Scientist: This site on a PqqD family protein from Hoeflea mixes acidic and greasy side chains along helices, next to strands and loops. How does an antibody Fv satisfy charge and nonpolar surface together?

The target sequence: MTLDPQSRFKLSDKATFRSVGDNGVILNTATGQIYSCNSTAEAFLRHMDGHRDLGETADAVCGEFDIEREVLLSDLEELLTYLQSEGVLDHIDAEH

The starting Fv: VH: EVKLEESGGGLVQPGGSMKLSCATSGFTFSDRIMDWVRQSPEKGLEWVAEIQNKDNNYATYYAESVKGRFTISRDDSKRRVYLQMNTLRAEDTGIYYCTGHMLIRPALAYWGQGTLVTVSA VL: DVVMTQTPLSLPVSLGNQASISCRSSQSLQDDYGSNYLHWYLQKPGQSPKLLIYKASNRASGVPDRFSGSGSGTDFTLKISRVEAEDLGVYFCSQSLQYPYTFGSGTKLEIK

Colleague: All structures and binding effects here are computed, not measured. Numbering runs sequentially along each chain; H: and L: mark the antibody's heavy and light chains, and unprefixed residues are the target's. Each trial is compared with the parent, the best design so far.

Scientist: Is H:Asp55→Glu, in CDR-H2, a gain, a loss or neutral for binding?

Colleague: Neutral, as predicted. The aspartate only grazes Asn23, Asn38 and Ser39. Glutamate reaches far enough to rest against Asn23, but lengthening the acid apparently adds little. The parent stays.

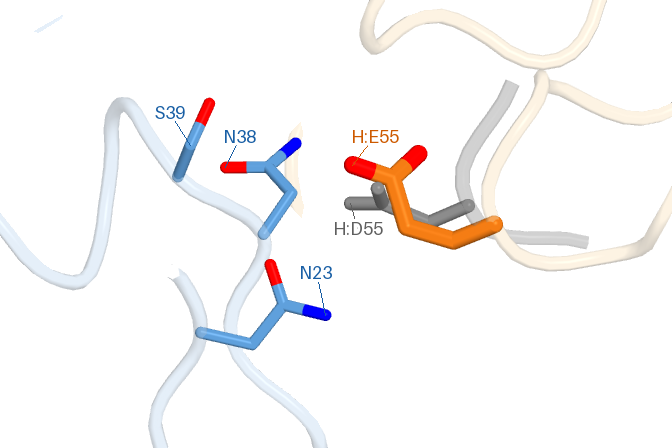
H:Asp55→Glu near Asn23, Asn38 and Ser39, with the old side chain gray, the new one orange and target residues blue. Here and below, any dashes link polar atoms that lie close in one sampled model; the text counts only contacts that most of the models share.

Scientist: True or false: H:Leu103→Met, in CDR-H3, favors binding.

Colleague: False; predicted binding is about unchanged. Methionine keeps the backbone hydrogen bond to Glu78 and trades Leu79 for Thr40, Ala41, Phe44 and Asp75. The exchange of nonpolar contacts seems even, and leucine stays.

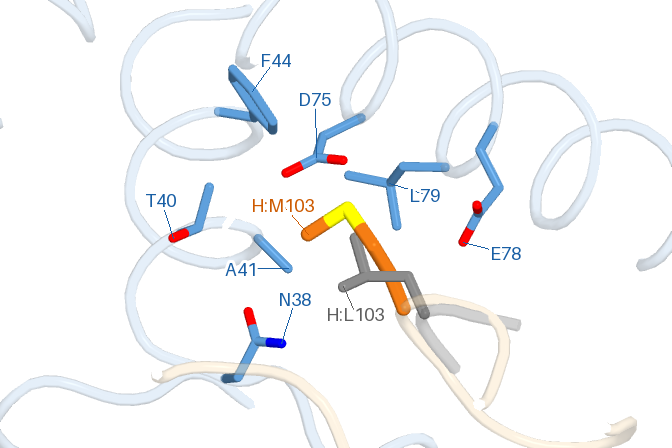
H:Leu103→Met among Thr40, Phe44, Asp75, Glu78 and Leu79.

Scientist: How would you classify its neighbor, H:Ile104→Phe?

Colleague: Affinity-enhancing in the model. Isoleucine touches Leu79 and Tyr82; phenylalanine holds both and adds Tyr35, Cys37 and Leu83. The larger ring probably fills a hydrophobic space between helix and strand. This becomes the parent.

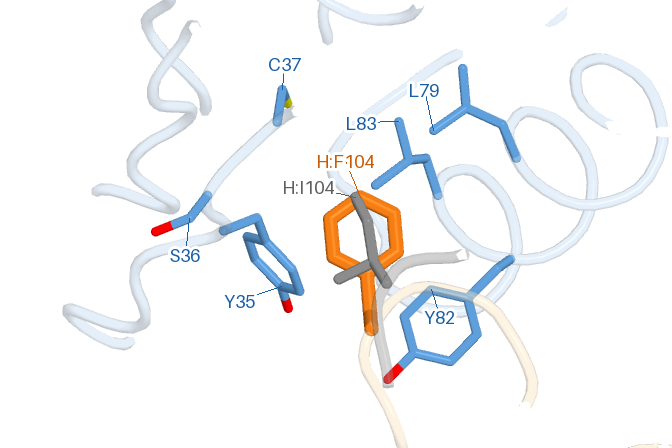
H:Ile104→Phe with Tyr35, Cys37, Leu79, Tyr82 and Leu83.

Scientist: What label goes on H:Thr28→Phe, in CDR-H1, together with H:Asp55→Met?

Colleague: A predicted gain. H:Phe28 gives up threonine's side-chain hydrogen bond to Asp75, keeps the backbone one, and lies against Thr40, Phe65 and Ile67. H:Met55 settles on Asn23, Ser36, Cys37 and Asn38, where aspartate made little contact. Both plausibly bury more surface, though the credit can't be divided. Both carry forward.

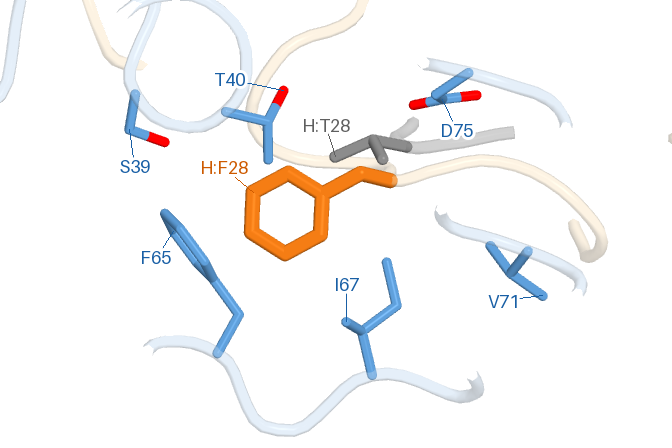
H:Thr28→Phe beside Thr40, Phe65, Ile67 and Asp75.

Scientist: Is it true that L:Tyr54→His, in the framework, helps binding?

Colleague: No, it is predicted to hurt badly. Tyrosine rests on Tyr82, while the histidine variant has no reliable bound arrangement. A smaller, more polar ring may cover that aromatic surface poorly. We keep the parent.

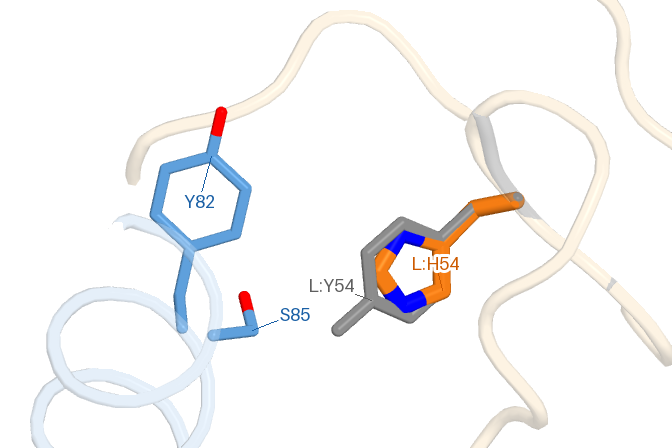
L:Tyr54→His near Tyr82 and Ser85, overlaid on the parent's pose.

Scientist: How do you classify H:Leu103→Met combined with L:Tyr33→Arg, in CDR-L1?

Colleague: Strongly affinity-reducing, by prediction. Arginine abandons tyrosine's place on Gly32 and Gln33 to hydrogen-bond with Tyr82 and pair with Glu86, while methionine loses Leu79 and meets Thr40. The binder shifts, breaking the salt bridge from H:Arg32 to Glu78. Methionine was harmless in an earlier parent, so I suspect arginine, but neither is kept.

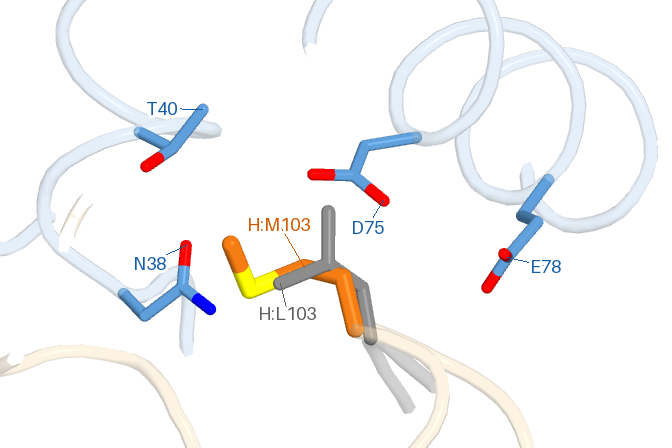
H:Leu103→Met near Thr40, Asp75 and Glu78, with the parent overlaid on the new pose.

Scientist: Gain, loss or neutral for H:Phe27→Thr in CDR-H1 with H:Tyr110→Lys in CDR-H3?

Colleague: A large predicted loss. In the parent, H:Phe27 brushes Val71 and Asp75, and H:Tyr110 hydrogen-bonds to Glu78. Lysine could in principle pair with that acid, yet no dependable complex emerges. The pair is dropped.

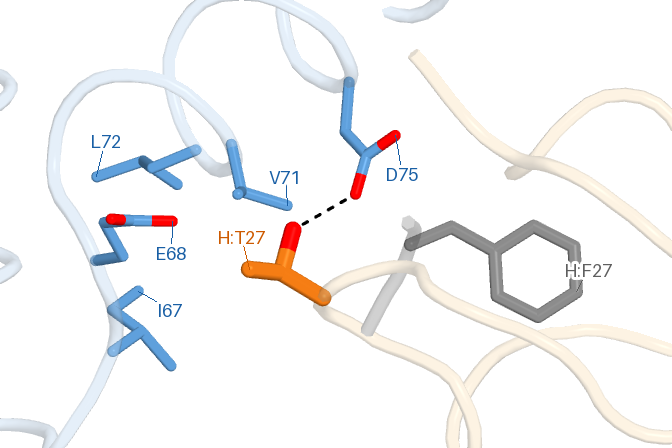
H:Phe27→Thr with Ile67, Val71 and Asp75.

Scientist: True or false: H:Phe27→Thr alone favors binding.

Colleague: False; it sharply weakens predicted binding, so phenylalanine stays. Threonine just grazes Ile67, the binder moves, and H:Phe28 loses its backbone bond to Asp75. Since H:Phe27 hardly meets the target, its job may be shaping the loop.

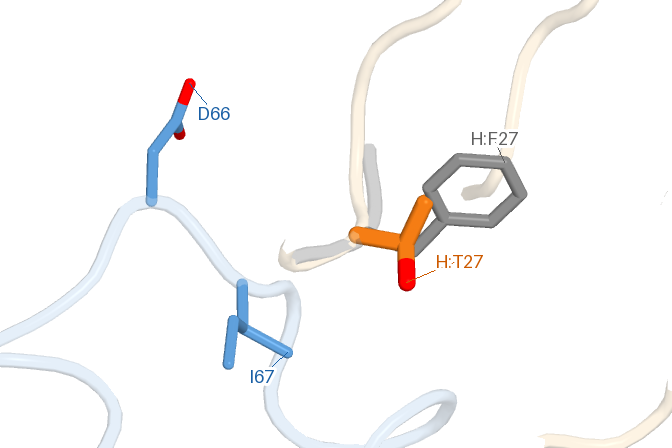
H:Phe27→Thr near Asp66 and Ile67, with the parent overlaid on the new pose.

Scientist: Which class does L:Tyr33→Gln fall into?

Colleague: Affinity-reducing, heavily so in the model, which can't place this variant with confidence. Tyrosine's broad ring lies against Gly32 and Gln33, and a flexible amide presumably can't supply that flat surface. Tyrosine remains.

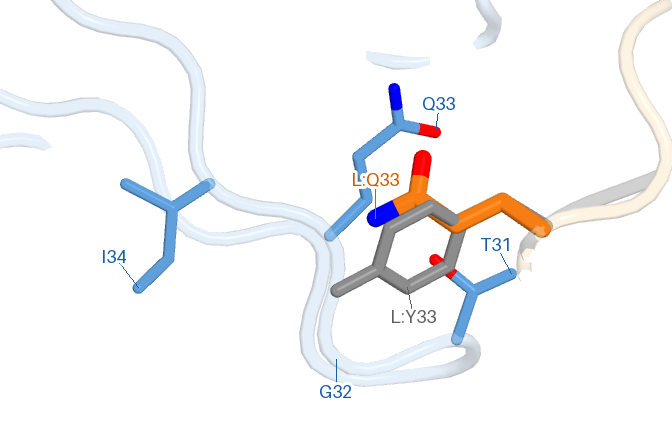
L:Tyr33→Gln by Thr31, Gly32 and Gln33, overlaid on the parent's pose.

Scientist: How would you label H:Arg32→Leu, in CDR-H1, plus L:Tyr33→Leu?

Colleague: A severe computed loss, with no trustworthy pose. The replacements remove both the arginine that forms salt bridges with Asp75 and Glu78 and the ring over Gly32. Either could be responsible, and the parent stands.

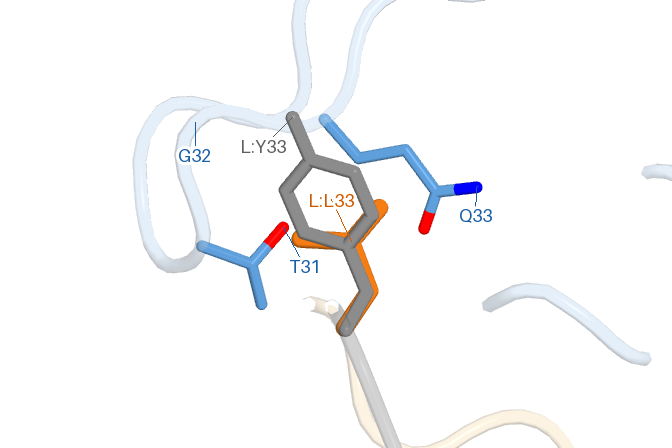
L:Tyr33→Leu by Thr31, Gly32 and Gln33, overlaid on the parent's pose.

Scientist: True or false: H:Leu103→Gln favors binding.

Colleague: True, in the prediction. Leucine leans on Asp75, Glu78 and Leu79. Glutamine keeps the backbone bond to Glu78 and adds hydrogen bonds to Asn38 and the backbone of Asp75. Its amide seems to satisfy polar groups that neither leucine nor methionine can. This is the new parent.

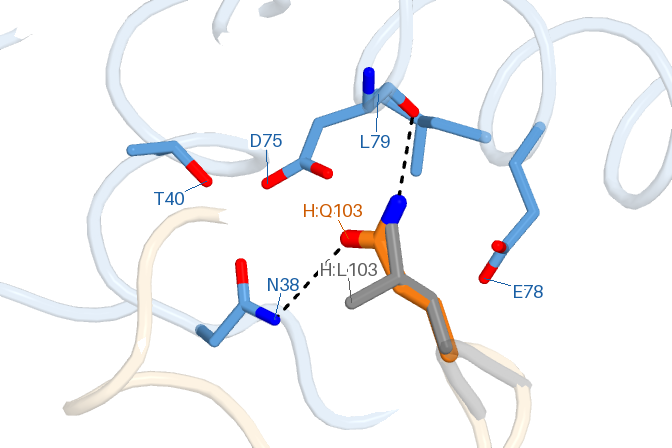
H:Leu103→Gln among Asn38, Asp75, Glu78 and Leu79.

Scientist: Classify H:Met102→Gln with H:Arg105→Ile, both in CDR-H3.

Colleague: Markedly affinity-reducing, as modelled. Methionine skims Glu78 and Tyr82, glutamine only Glu78. Isoleucine reaches Tyr82, whereas arginine had no stable target contact, but H:Pro106 comes off that same ring. Neither replacement is retained.

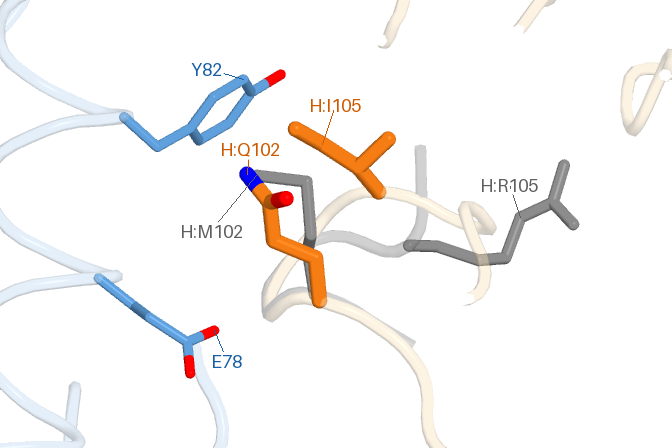
H:Met102→Gln and H:Arg105→Ile near Glu78 and Tyr82.

Scientist: And the label for H:Met102→Gln by itself?

Colleague: A large predicted loss, so it is set aside. The direct contact is faint either way, but H:Gln103 loses its bond to Asn38, H:Phe104 leaves Ser36, and H:Phe28 loses its backbone bond to Asp75. Methionine may support the loops that make those contacts.

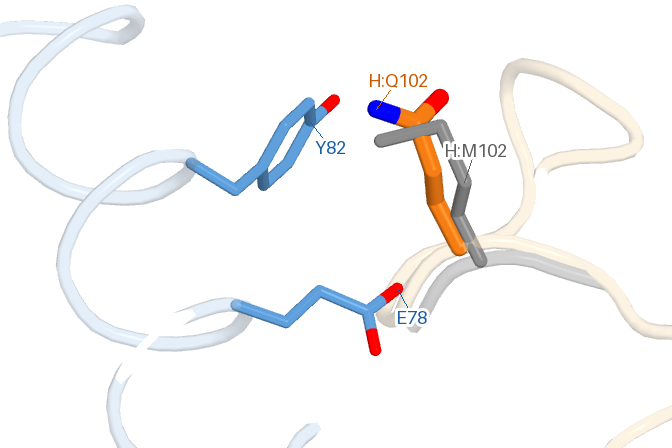
H:Met102→Gln near Glu78 and Tyr82.

Scientist: Would H:Gly26→Tyr, in CDR-H1, with L:Tyr33→His favor binding?

Colleague: No, the pair is expected to disfavor it greatly, and no credible pose appears. Glycine sits close to Val71, Ser74 and Asp75, where tyrosine might crowd, and histidine offers less surface to Thr31, Gly32 and Gln33. The effects can't be separated; the parent holds.

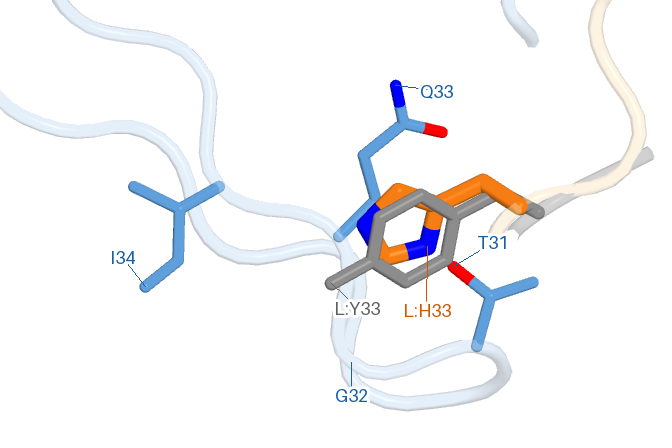
L:Tyr33→His by Thr31, Gly32 and Gln33, overlaid on the parent's pose.

Scientist: What class is H:Phe27→Tyr?

Colleague: Strongly affinity-reducing in the computation. Both rings make only glancing contact with Val71 and Asp75, so the contacts don't explain it. Perhaps the loop needs a fully nonpolar ring here. Phenylalanine is retained.

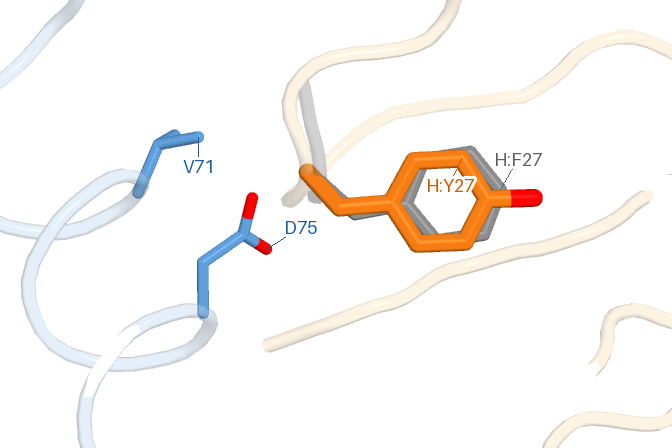
H:Phe27→Tyr near Val71 and Asp75.

Scientist: Gain, loss or neutral for L:Tyr54→Leu?

Colleague: Predicted neutral, leaving the parent in place. Leucine covers Tyr82 as tyrosine does. Elsewhere H:Met102 gains contact with Tyr82, while H:Met55 loses Asn23 and Ser36. Set beside histidine, this suggests that hydrophobic bulk matters here more than aromaticity.

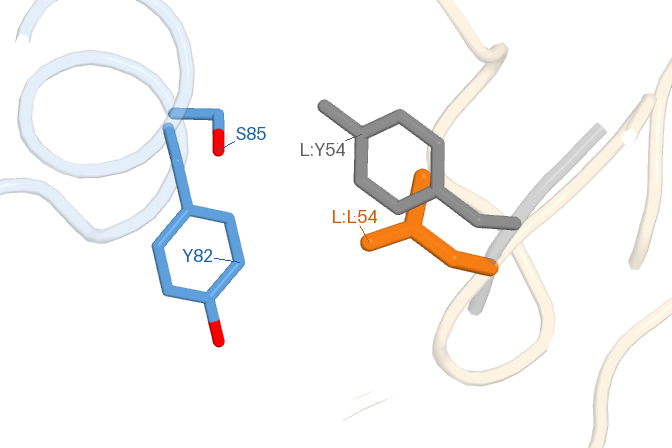
L:Tyr54→Leu beside Tyr82 and Ser85.

Scientist: True or false: H:Phe28→His favors binding.

Colleague: False; predicted binding falls. Histidine keeps Ile67 and the backbone bond to Asp75 but loses Thr40 and Phe65, and H:Asp31 loses its bond to the Ser39 backbone. This greasy patch likely prefers the larger, nonpolar ring, so H:Phe28 stays.

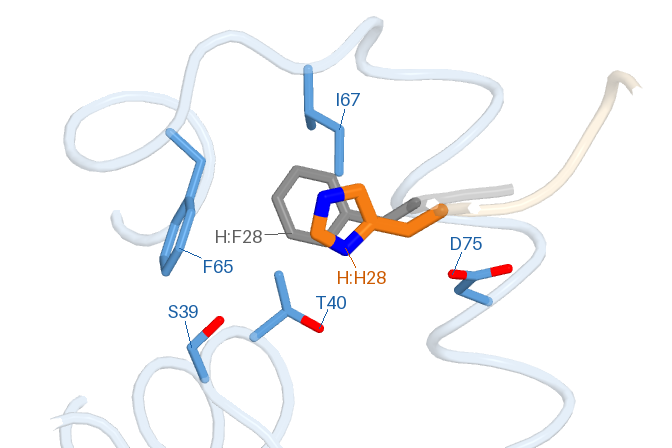
H:Phe28→His among Ser39, Thr40, Phe65, Ile67 and Asp75.

Scientist: Which design comes out best overall?

Colleague: The one carrying H:Thr28→Phe, H:Asp55→Met, H:Leu103→Gln and H:Ile104→Phe. Its interface is confidently modelled, and it is predicted to bind far better than the start.

Its sequence: VH: EVKLEESGGGLVQPGGSMKLSCATSGFFFSDRIMDWVRQSPEKGLEWVAEIQNKMNNYATYYAESVKGRFTISRDDSKRRVYLQMNTLRAEDTGIYYCTGHMQFRPALAYWGQGTLVTVSA VL: DVVMTQTPLSLPVSLGNQASISCRSSQSLQDDYGSNYLHWYLQKPGQSPKLLIYKASNRASGVPDRFSGSGSGTDFTLKISRVEAEDLGVYFCSQSLQYPYTFGSGTKLEIK

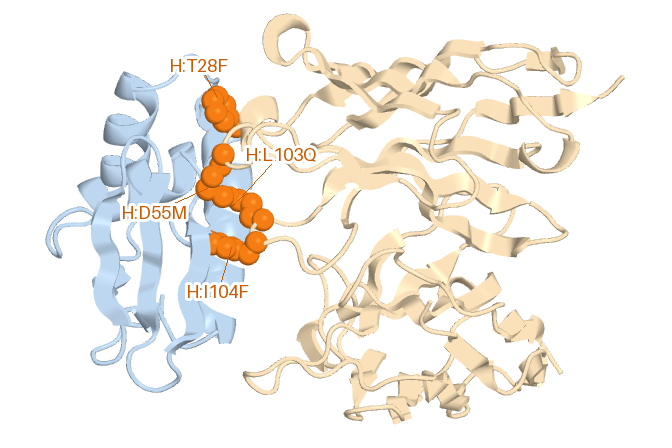
The whole final complex, target pale blue and binder pale orange, with side chains that differ from the start as orange spheres.

Scientist: So what does this target want from a binder?

Colleague: The predictions favor nonpolar bulk on its hydrophobic patches: H:Phe104 between Tyr35 and the Leu79–Leu83 stretch of helix, H:Phe28 on Phe65 and Ile67, and tyrosine or leucine at L:54 joining H:Pro106 on Tyr82. L:Tyr33 lies over Gly32, and H:Met55 along Ser36 to Asn38, though the methionine is never assessed alone.

Around these, they favor matched polar partners. H:Gln103 links Asn38 to the Asp75 backbone, H:Asp31 bonds to Ser39 and Thr40, H:Arg32 pairs with Asp75 and Glu78, H:Tyr110 bonds to Glu78, and L:Lys55 meets Tyr82 and Glu86.

They disfavor histidine at H:28 or L:54, and every variant lacking L:Tyr33 fares badly. They also argue against making H:Phe27 or H:Met102 more polar, even though both scarcely reach the target.